Client: Which surface does my nanobody cover? Its target is a ribosomal protein of the eL8/eL30/eS12/Gadd45 family from a Candidatus Woesearchaeota archaeon.

Target: MAKKKVSERAMQIRKLLVANKLVVGAERTVKALRNGKLSEIMVSATCADSTIERLDKYAKFSGVNVKKLRMPSDELGVVCKKPFAISVLGVLKGK

Starting nanobody: DVQLQASGGGSVQAGGSLRLSCVASQNIAGFNVLGWYRQVPGSQRERVALIFGEYAFYAGSVEGRFTISRDNAKNSIYLQMNNLKPEDSAVYYCRAYLGRAYWGQGTQVTVSS

The two are predicted to dock like this:
Amino acid sequence: MAKKKVSERAMQIRKLLVANKLVVGAERTVKALRNGKLSEIMVSATCADSTIERLDKYAKFSGVNVKKLRMPSDELGVVCKKPFAISVLGVLKGK
Amino acid sequence: DVQLQASGGGSVQAGGSLRLSCVASQNIAGFNVLGWYRQVPGSQRERVALIFGEYAFYAGSVEGRFTISRDNAKNSIYLQMNNLKPEDSAVYYCRAYLGRAYWGQGTQVTVSS
């Protein structure tokens, strides 16, 4: 059962947000992906087809890890403290 | 150009199972986005299940009952449909995406109560 995993993922996202290591939203994530700035992409359970297709276009050349989140986009928006639904997060290449 | 051939539809009583198959005319190993969609007359086609890389996404109404899979050796995409309900009655379409969408012809699923 992965329910504990979902809770742990939300905490991880909050930590990355505080550390300024997240790119929030599909458009900004695709831009960062094209520029080679990401180590990971996280996709909500309800991410739209068109967004997935845009991510696929660029992800296969970058070696970026793609992870599916169990939470839907509205819940992910709440986790990221945004007043809107979020379907995609990018994790910046780090340290 | 990729051609997709969907099959496996039919009539079944509620609670029953069906397995849909979709055979591609070309090797699908390079396709990272594959899916099944359904349409009831008068409505837009809606996503039922989608493979993106190693992950499967499902419509909430089918989660836990349907399973999407692929078999690259057979150039095939499958949808295992268990515990079928009358609300699942629709024409089902397979789809593959590589730069553009390729659609199969529909296969009718009819679930009677």

Consultant: It covers a helical face bearing the target's D49, I52, E53 and D56, the loop around A45, and strand residues V43 and V66 to K68. Numbering is sequential along each chain, with no antibody scheme. Every structure and outcome here is computed, and none is measured. Each mutant is compared with the parent sequence, meaning the best design so far.

Client: Are the nanobody changes F52T, F57L and R95P together predicted to strengthen binding?

Consultant: No, predicted binding weakens sharply, and no reliable complex emerges. In the parent, CDR2's F52 rests on the target's I52, D56 and V66, and F57 on its V43, A45 and K68, while CDR3's R95 forms a salt bridge with target E53. Both rings and the charge go at once, so blame can't be assigned.

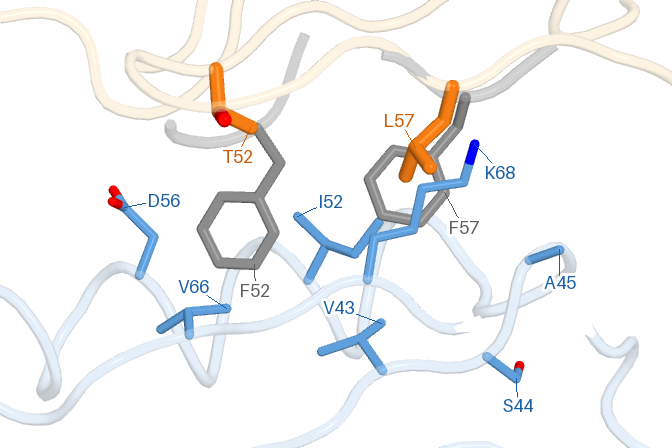
F52T and F57L overlaid on the parent's pose near target V43, I52 and V66, with old side chains gray, new ones orange and target residues blue. Each close-up shows one of several predicted models, with close polar atoms joined by dashes; a bond that most other predictions lack is treated as absent in the text.

Client: Quick check on F52Q alone: predicted gain, loss, or wash?

Consultant: A large loss, with no dependable pose. A flexible, polar glutamine probably can't replace a flat ring against the target's greasy I52 and V66.

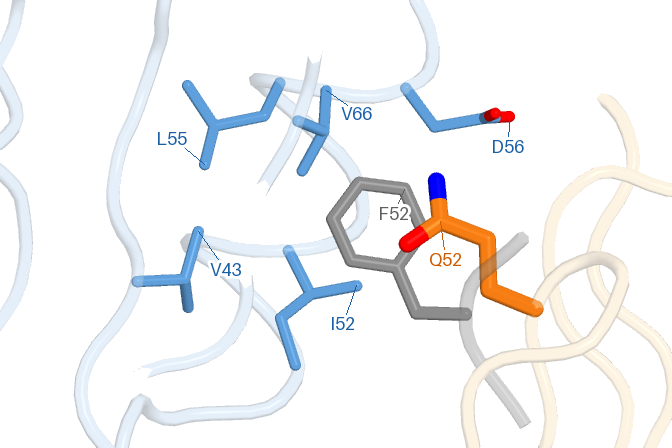
F52Q overlaid on the parent's pose near target I52, D56 and V66.

Client: How does the mutant with N32E, L50Y and A56T fare in the predictions?

Consultant: Far worse; its placement becomes uncertain. In the parent, CDR1's N32 hydrogen-bonds to target D56, while in CDR2, L50 touches target I52 and A56's backbone bonds to target K68. Glutamate might repel D56 and tyrosine might crowd I52, but neither is tested alone.

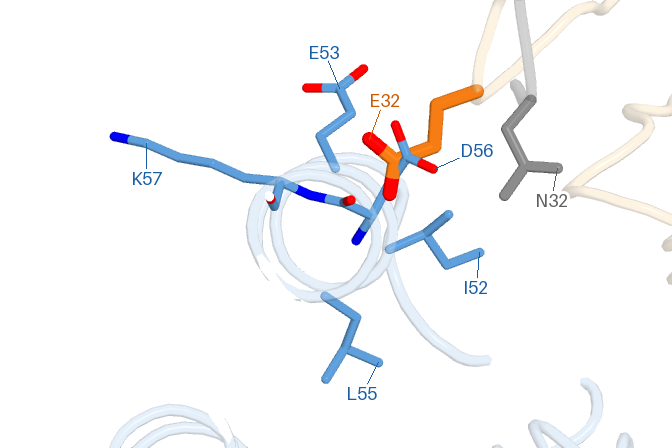
N32E overlaid on the parent's pose near target E53 and D56.

Client: Does modelled binding survive F52L intact?

Consultant: No, it weakens greatly, leaving no trustworthy pose. Leucine is still hydrophobic, so greasiness alone seems insufficient. The target's I52 and V66 may need the ring's breadth.

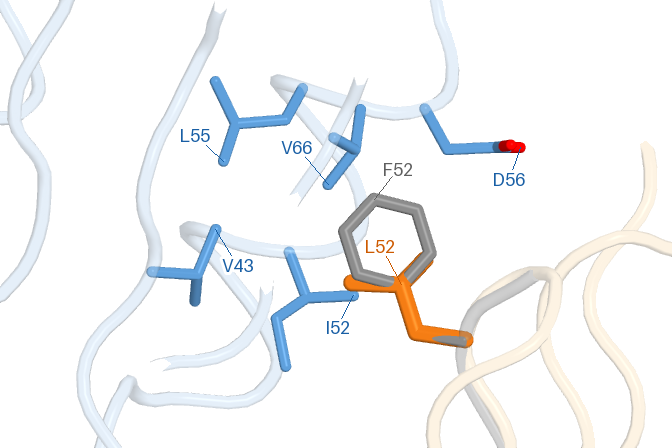
F52L overlaid on the parent's pose near target I52, D56 and V66.

Client: Is V33N tolerated without loss of predicted affinity?

Consultant: No, some is lost. V33, in CDR1, sits against target I52 and D56, whereas asparagine only grazes those and E53. The nanobody's F57 also loses contact with target A45. A nonpolar side chain seems to fit this stretch of helix better.

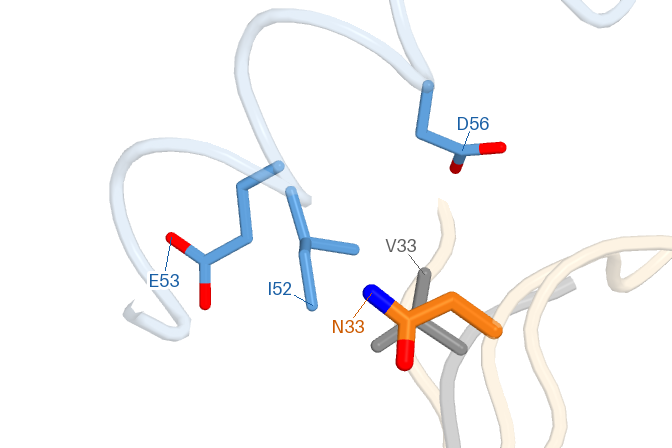
V33N beside target I52, E53 and D56.

Client: Does Y97F bring about stronger predicted binding?

Consultant: No, it about matches the parent sequence, which stays. Either ring at this CDR3 position lies against target E53, so the hydroxyl appears dispensable.

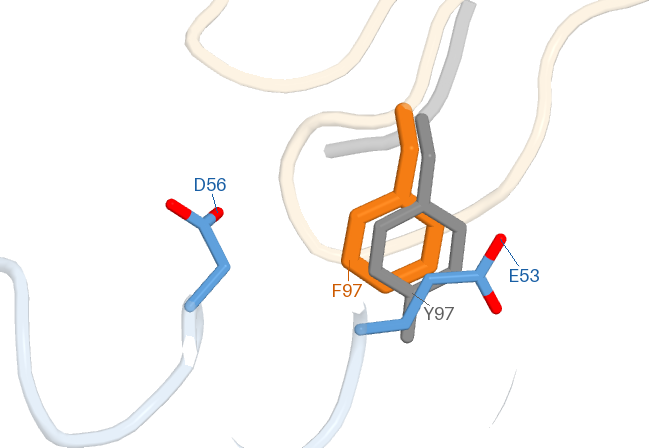
Y97F beside target E53 and D56.

Client: Gain, loss, or wash for F57I?

Consultant: A large predicted loss, without a convincing pose. Isoleucine branches close to the backbone and probably can't span the target's V43, A45 and K68 as the ring does.

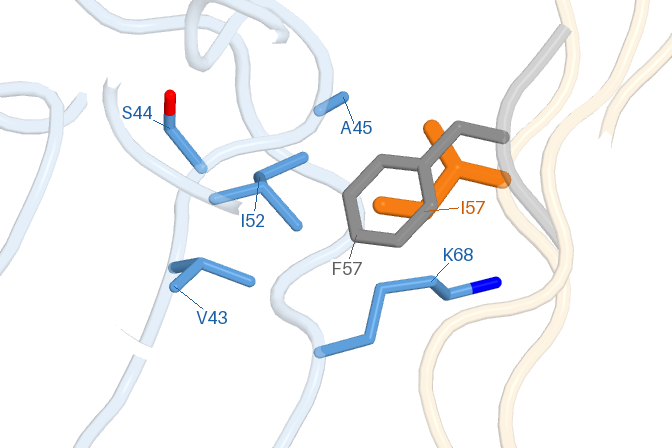
F57I near target V43, A45 and K68.

Client: How is F52Y expected to fare?

Consultant: Far worse, with no settled pose. The ring remains, so the added hydroxyl presumably meets crowding or finds no polar partner near the target's I52 and V66.

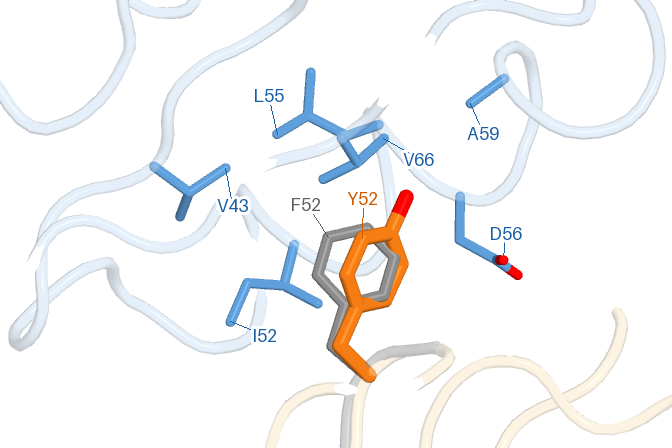
F52Y overlaid on the parent's pose near target I52, L55 and V66.

Client: Does predicted binding survive F52Y, F57Y and Y97F together?

Consultant: No, it falls steeply and the complex is unresolved. F52Y alone already does that, while Y97F alone is neutral. We therefore learn little about tyrosine at 57 against the target's V43 and A45.

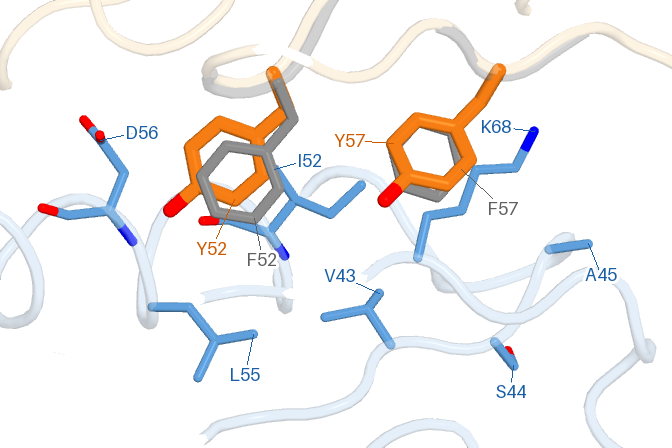
F52Y and F57Y overlaid on the parent's pose near target V43, A45 and I52.

Client: Is Y55D tolerated in the model?

Consultant: No, much predicted affinity is lost, and the pose is doubtful. CDR2's Y55 lies along the target's K67 and K68. An acid beside lysines looks attractive, but the short, charged aspartate may give up that packing without gaining a useful salt bridge.

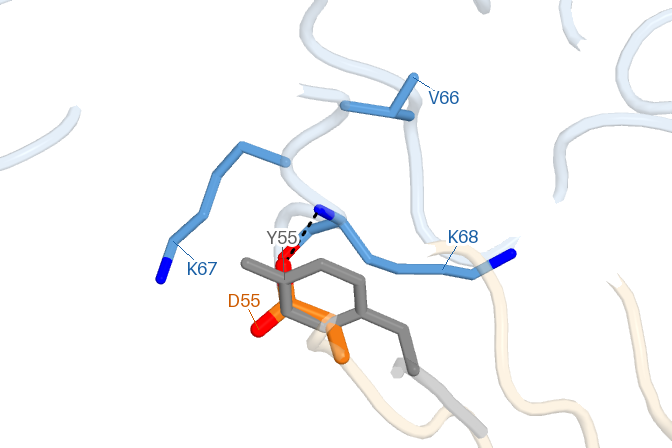
Y55D near target V66, K67 and K68.

Client: Is V33I expected to bind more strongly than the parent sequence?

Consultant: Yes, stronger binding is predicted. Isoleucine keeps valine's contacts with target I52 and D56 and also reaches E53. Its extra carbon plausibly fills space against the helix. This mutant becomes the parent sequence.

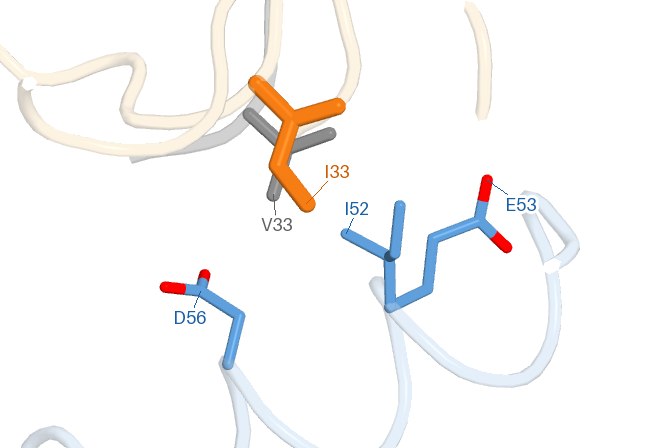
V33I beside target I52, E53 and D56.

Client: What about L98E: gain, loss, or wash?

Consultant: A predicted gain. In CDR3, L98 only brushes target K60, whereas glutamate forms a salt bridge with it, the likely source of the benefit. The nanobody's F57 also picks up contact with target I52. L98E joins V33I in the parent sequence.

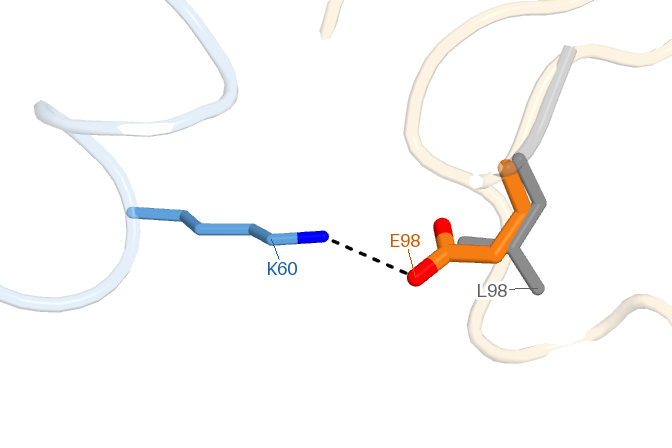
L98E beside target K60.

Client: How do I33V, E54K and A56L fare together?

Consultant: Worse, by prediction. Returning to valine gives up the contact with target E53, and position 54 has no lasting target contact either way. L56 makes a backbone hydrogen bond to target K68, which A56 hardly touches in this parent, and Y55 gains packing and a backbone bond at target V66. Undoing V33I may outweigh those additions, though the changes aren't separated.

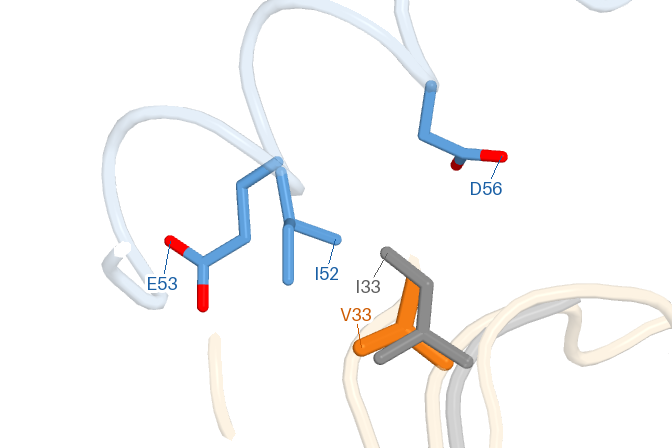
I33V beside target I52, E53 and D56.

Client: Does modelled binding come through F52Y, F57G and Y97F intact?

Consultant: No, it weakens drastically, with no credible pose. Glycine removes the side chain covering target V43, A45, I52 and K68. But F52Y is damaging by itself in the starting design, so glycine's share is unknown.

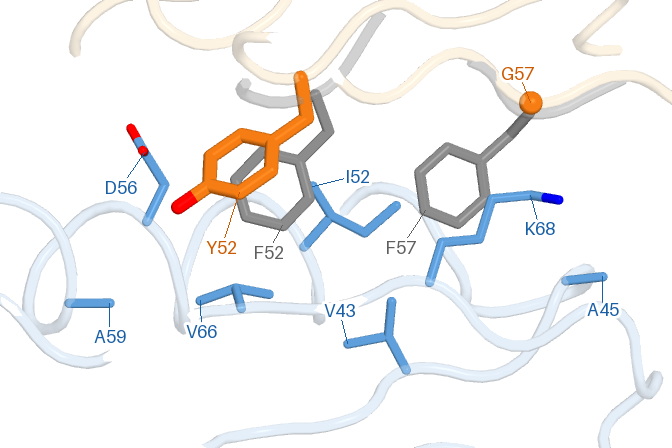
F52Y and F57G overlaid on the parent's pose near target V43, I52 and V66.

Client: Is R95S tolerated without a predicted cost?

Consultant: No, the cost is large, and the nanobody's position is left uncertain. Serine has neither the reach nor the charge to keep arginine's salt bridge with target E53. This acidic patch seems to need a positive partner.

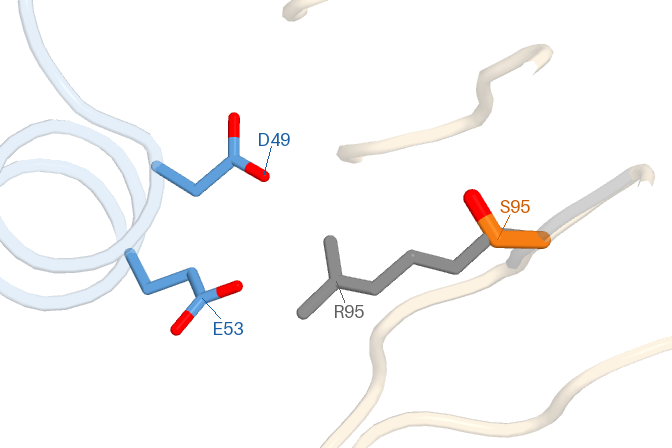
R95S overlaid on the parent's pose near target D49 and E53.

Client: Do Y55N, A56L and A101S together strengthen predicted binding?

Consultant: Yes, they do. N55 keeps tyrosine's packing on target K67 and K68 and adds hydrogen bonds to the backbone of V66 and K68. L56 bonds to K68 through its own backbone, where alanine makes only glancing contact. Position 101, in CDR3, stays clear of the target.

Better pairing with the target's strand is a plausible reason, and asparagine's amide can donate hydrogen bonds that the earlier aspartate cannot. Still, no change is isolated, and A56L also appears in a weaker mutant. All three enter the parent sequence.

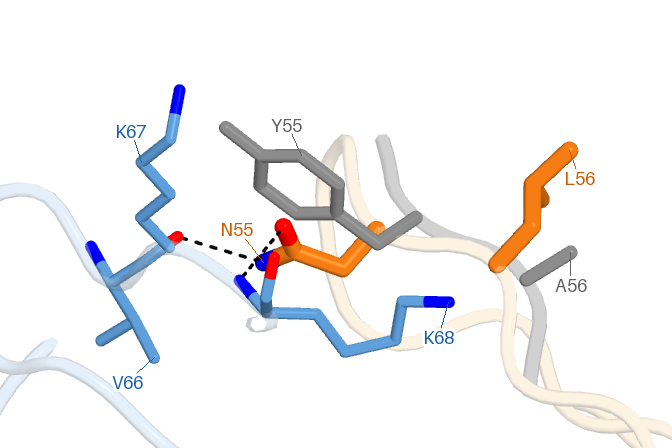
Y55N and A56L beside target V66, K67 and K68.

Client: Now F57L by itself: gain, loss, or wash?

Consultant: A predicted loss. Leucine still touches target V43, A45 and K68, but no longer I52. New contacts don't compensate: the nanobody's R47 bonds to the backbone of target A45, its F52 meets V43, and its E63 pairs with K68. The larger ring seems to fill this site better.

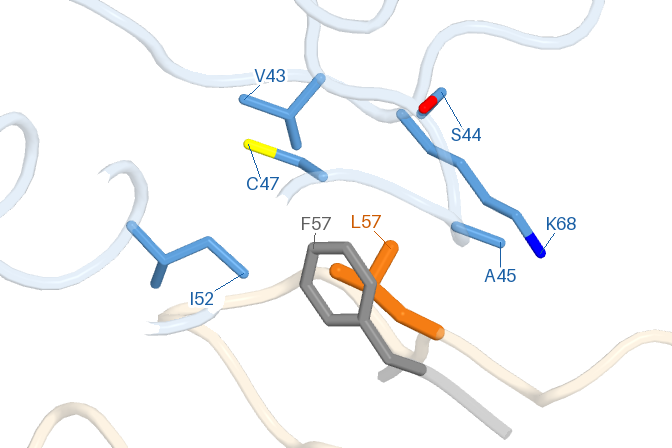
F57L near target V43, A45, I52 and K68.

Client: How is the mutant with N55V, F57Q and Y97K expected to fare?

Consultant: Far worse, and no clear pose is found. Valine lacks N55's amide for bonding to the target's strand, glutamine brings polarity to the patch around V43 and I52, and lysine replaces the ring against E53. Any of these could contribute.

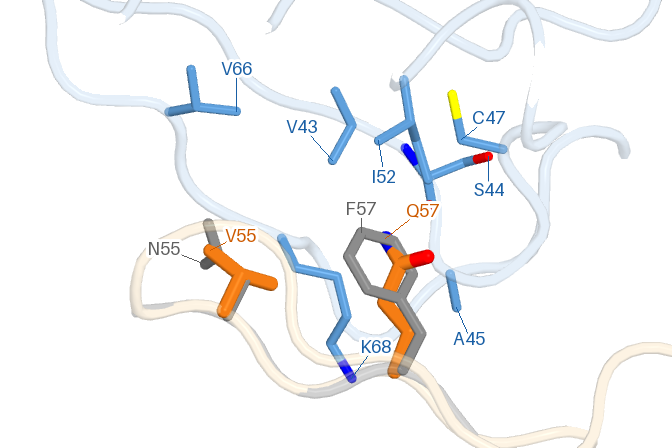
N55V and F57Q overlaid on the parent's pose near target V43, V66 and K68.

Client: Does predicted binding survive N32L intact?

Consultant: No, it drops heavily, with no reliable placement. Leucine is similar in size to asparagine but can't hydrogen-bond to target D56, which suggests that this polar contact matters.

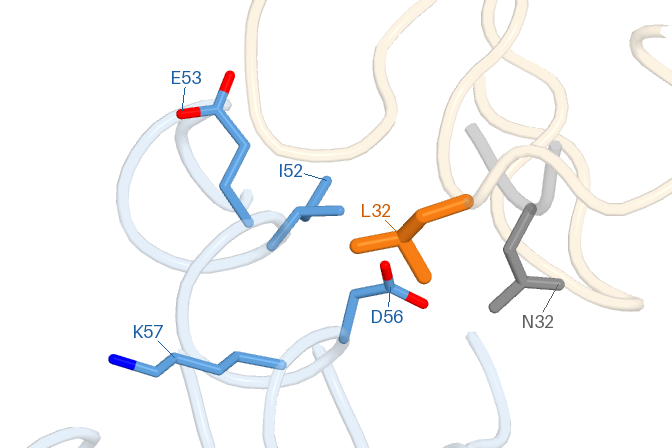
N32L overlaid on the parent's pose near target E53, D56 and K57.

Client: Which design is best overall?

Consultant: The one carrying V33I, Y55N, A56L, L98E and A101S. It is predicted to bind far better than the start, with a confidently modelled interface.

Final nanobody: DVQLQASGGGSVQAGGSLRLSCVASQNIAGFNILGWYRQVPGSQRERVALIFGENLFYAGSVEGRFTISRDNAKNSIYLQMNNLKPEDSAVYYCRAYEGRSYWGQGTQVTVSS

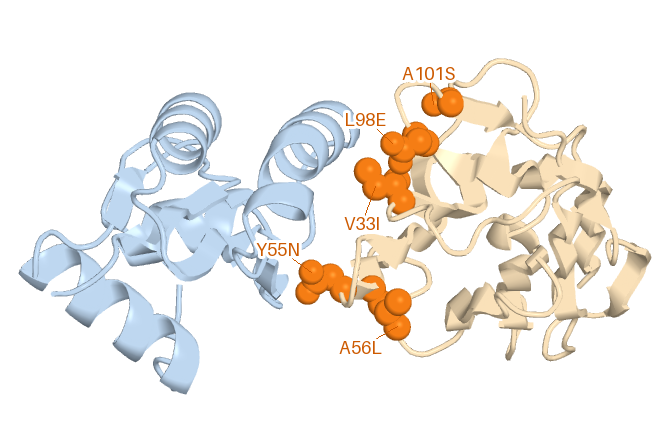
The whole final complex, with the target pale blue, the nanobody pale orange and side chains that differ from the start as orange spheres.

Client: So what does this target want from a binder?

Consultant: The predictions favor a hydrophobic center, with phenylalanine at nanobody positions 52 and 57 covering the target's V43, A45, I52 and V66, and isoleucine at 33 against the helix.

Around it they favor matched polar partners: N32 for target D56, E98 for K60, and R95 for E53 and, in the final design, D49. Position 97 takes either tyrosine or phenylalanine. N55 and L56 bond to the target's strand, though they are supported only as part of a group. Framework Y37 and R47 hold target D49 and L50 touches I52, but none is tested alone.

The predictions argue against trading either central phenylalanine for a smaller side chain, adding a hydroxyl at 52, placing asparagine at 33 or aspartate at 55, and removing the amide at 32 or the positive charge at 95.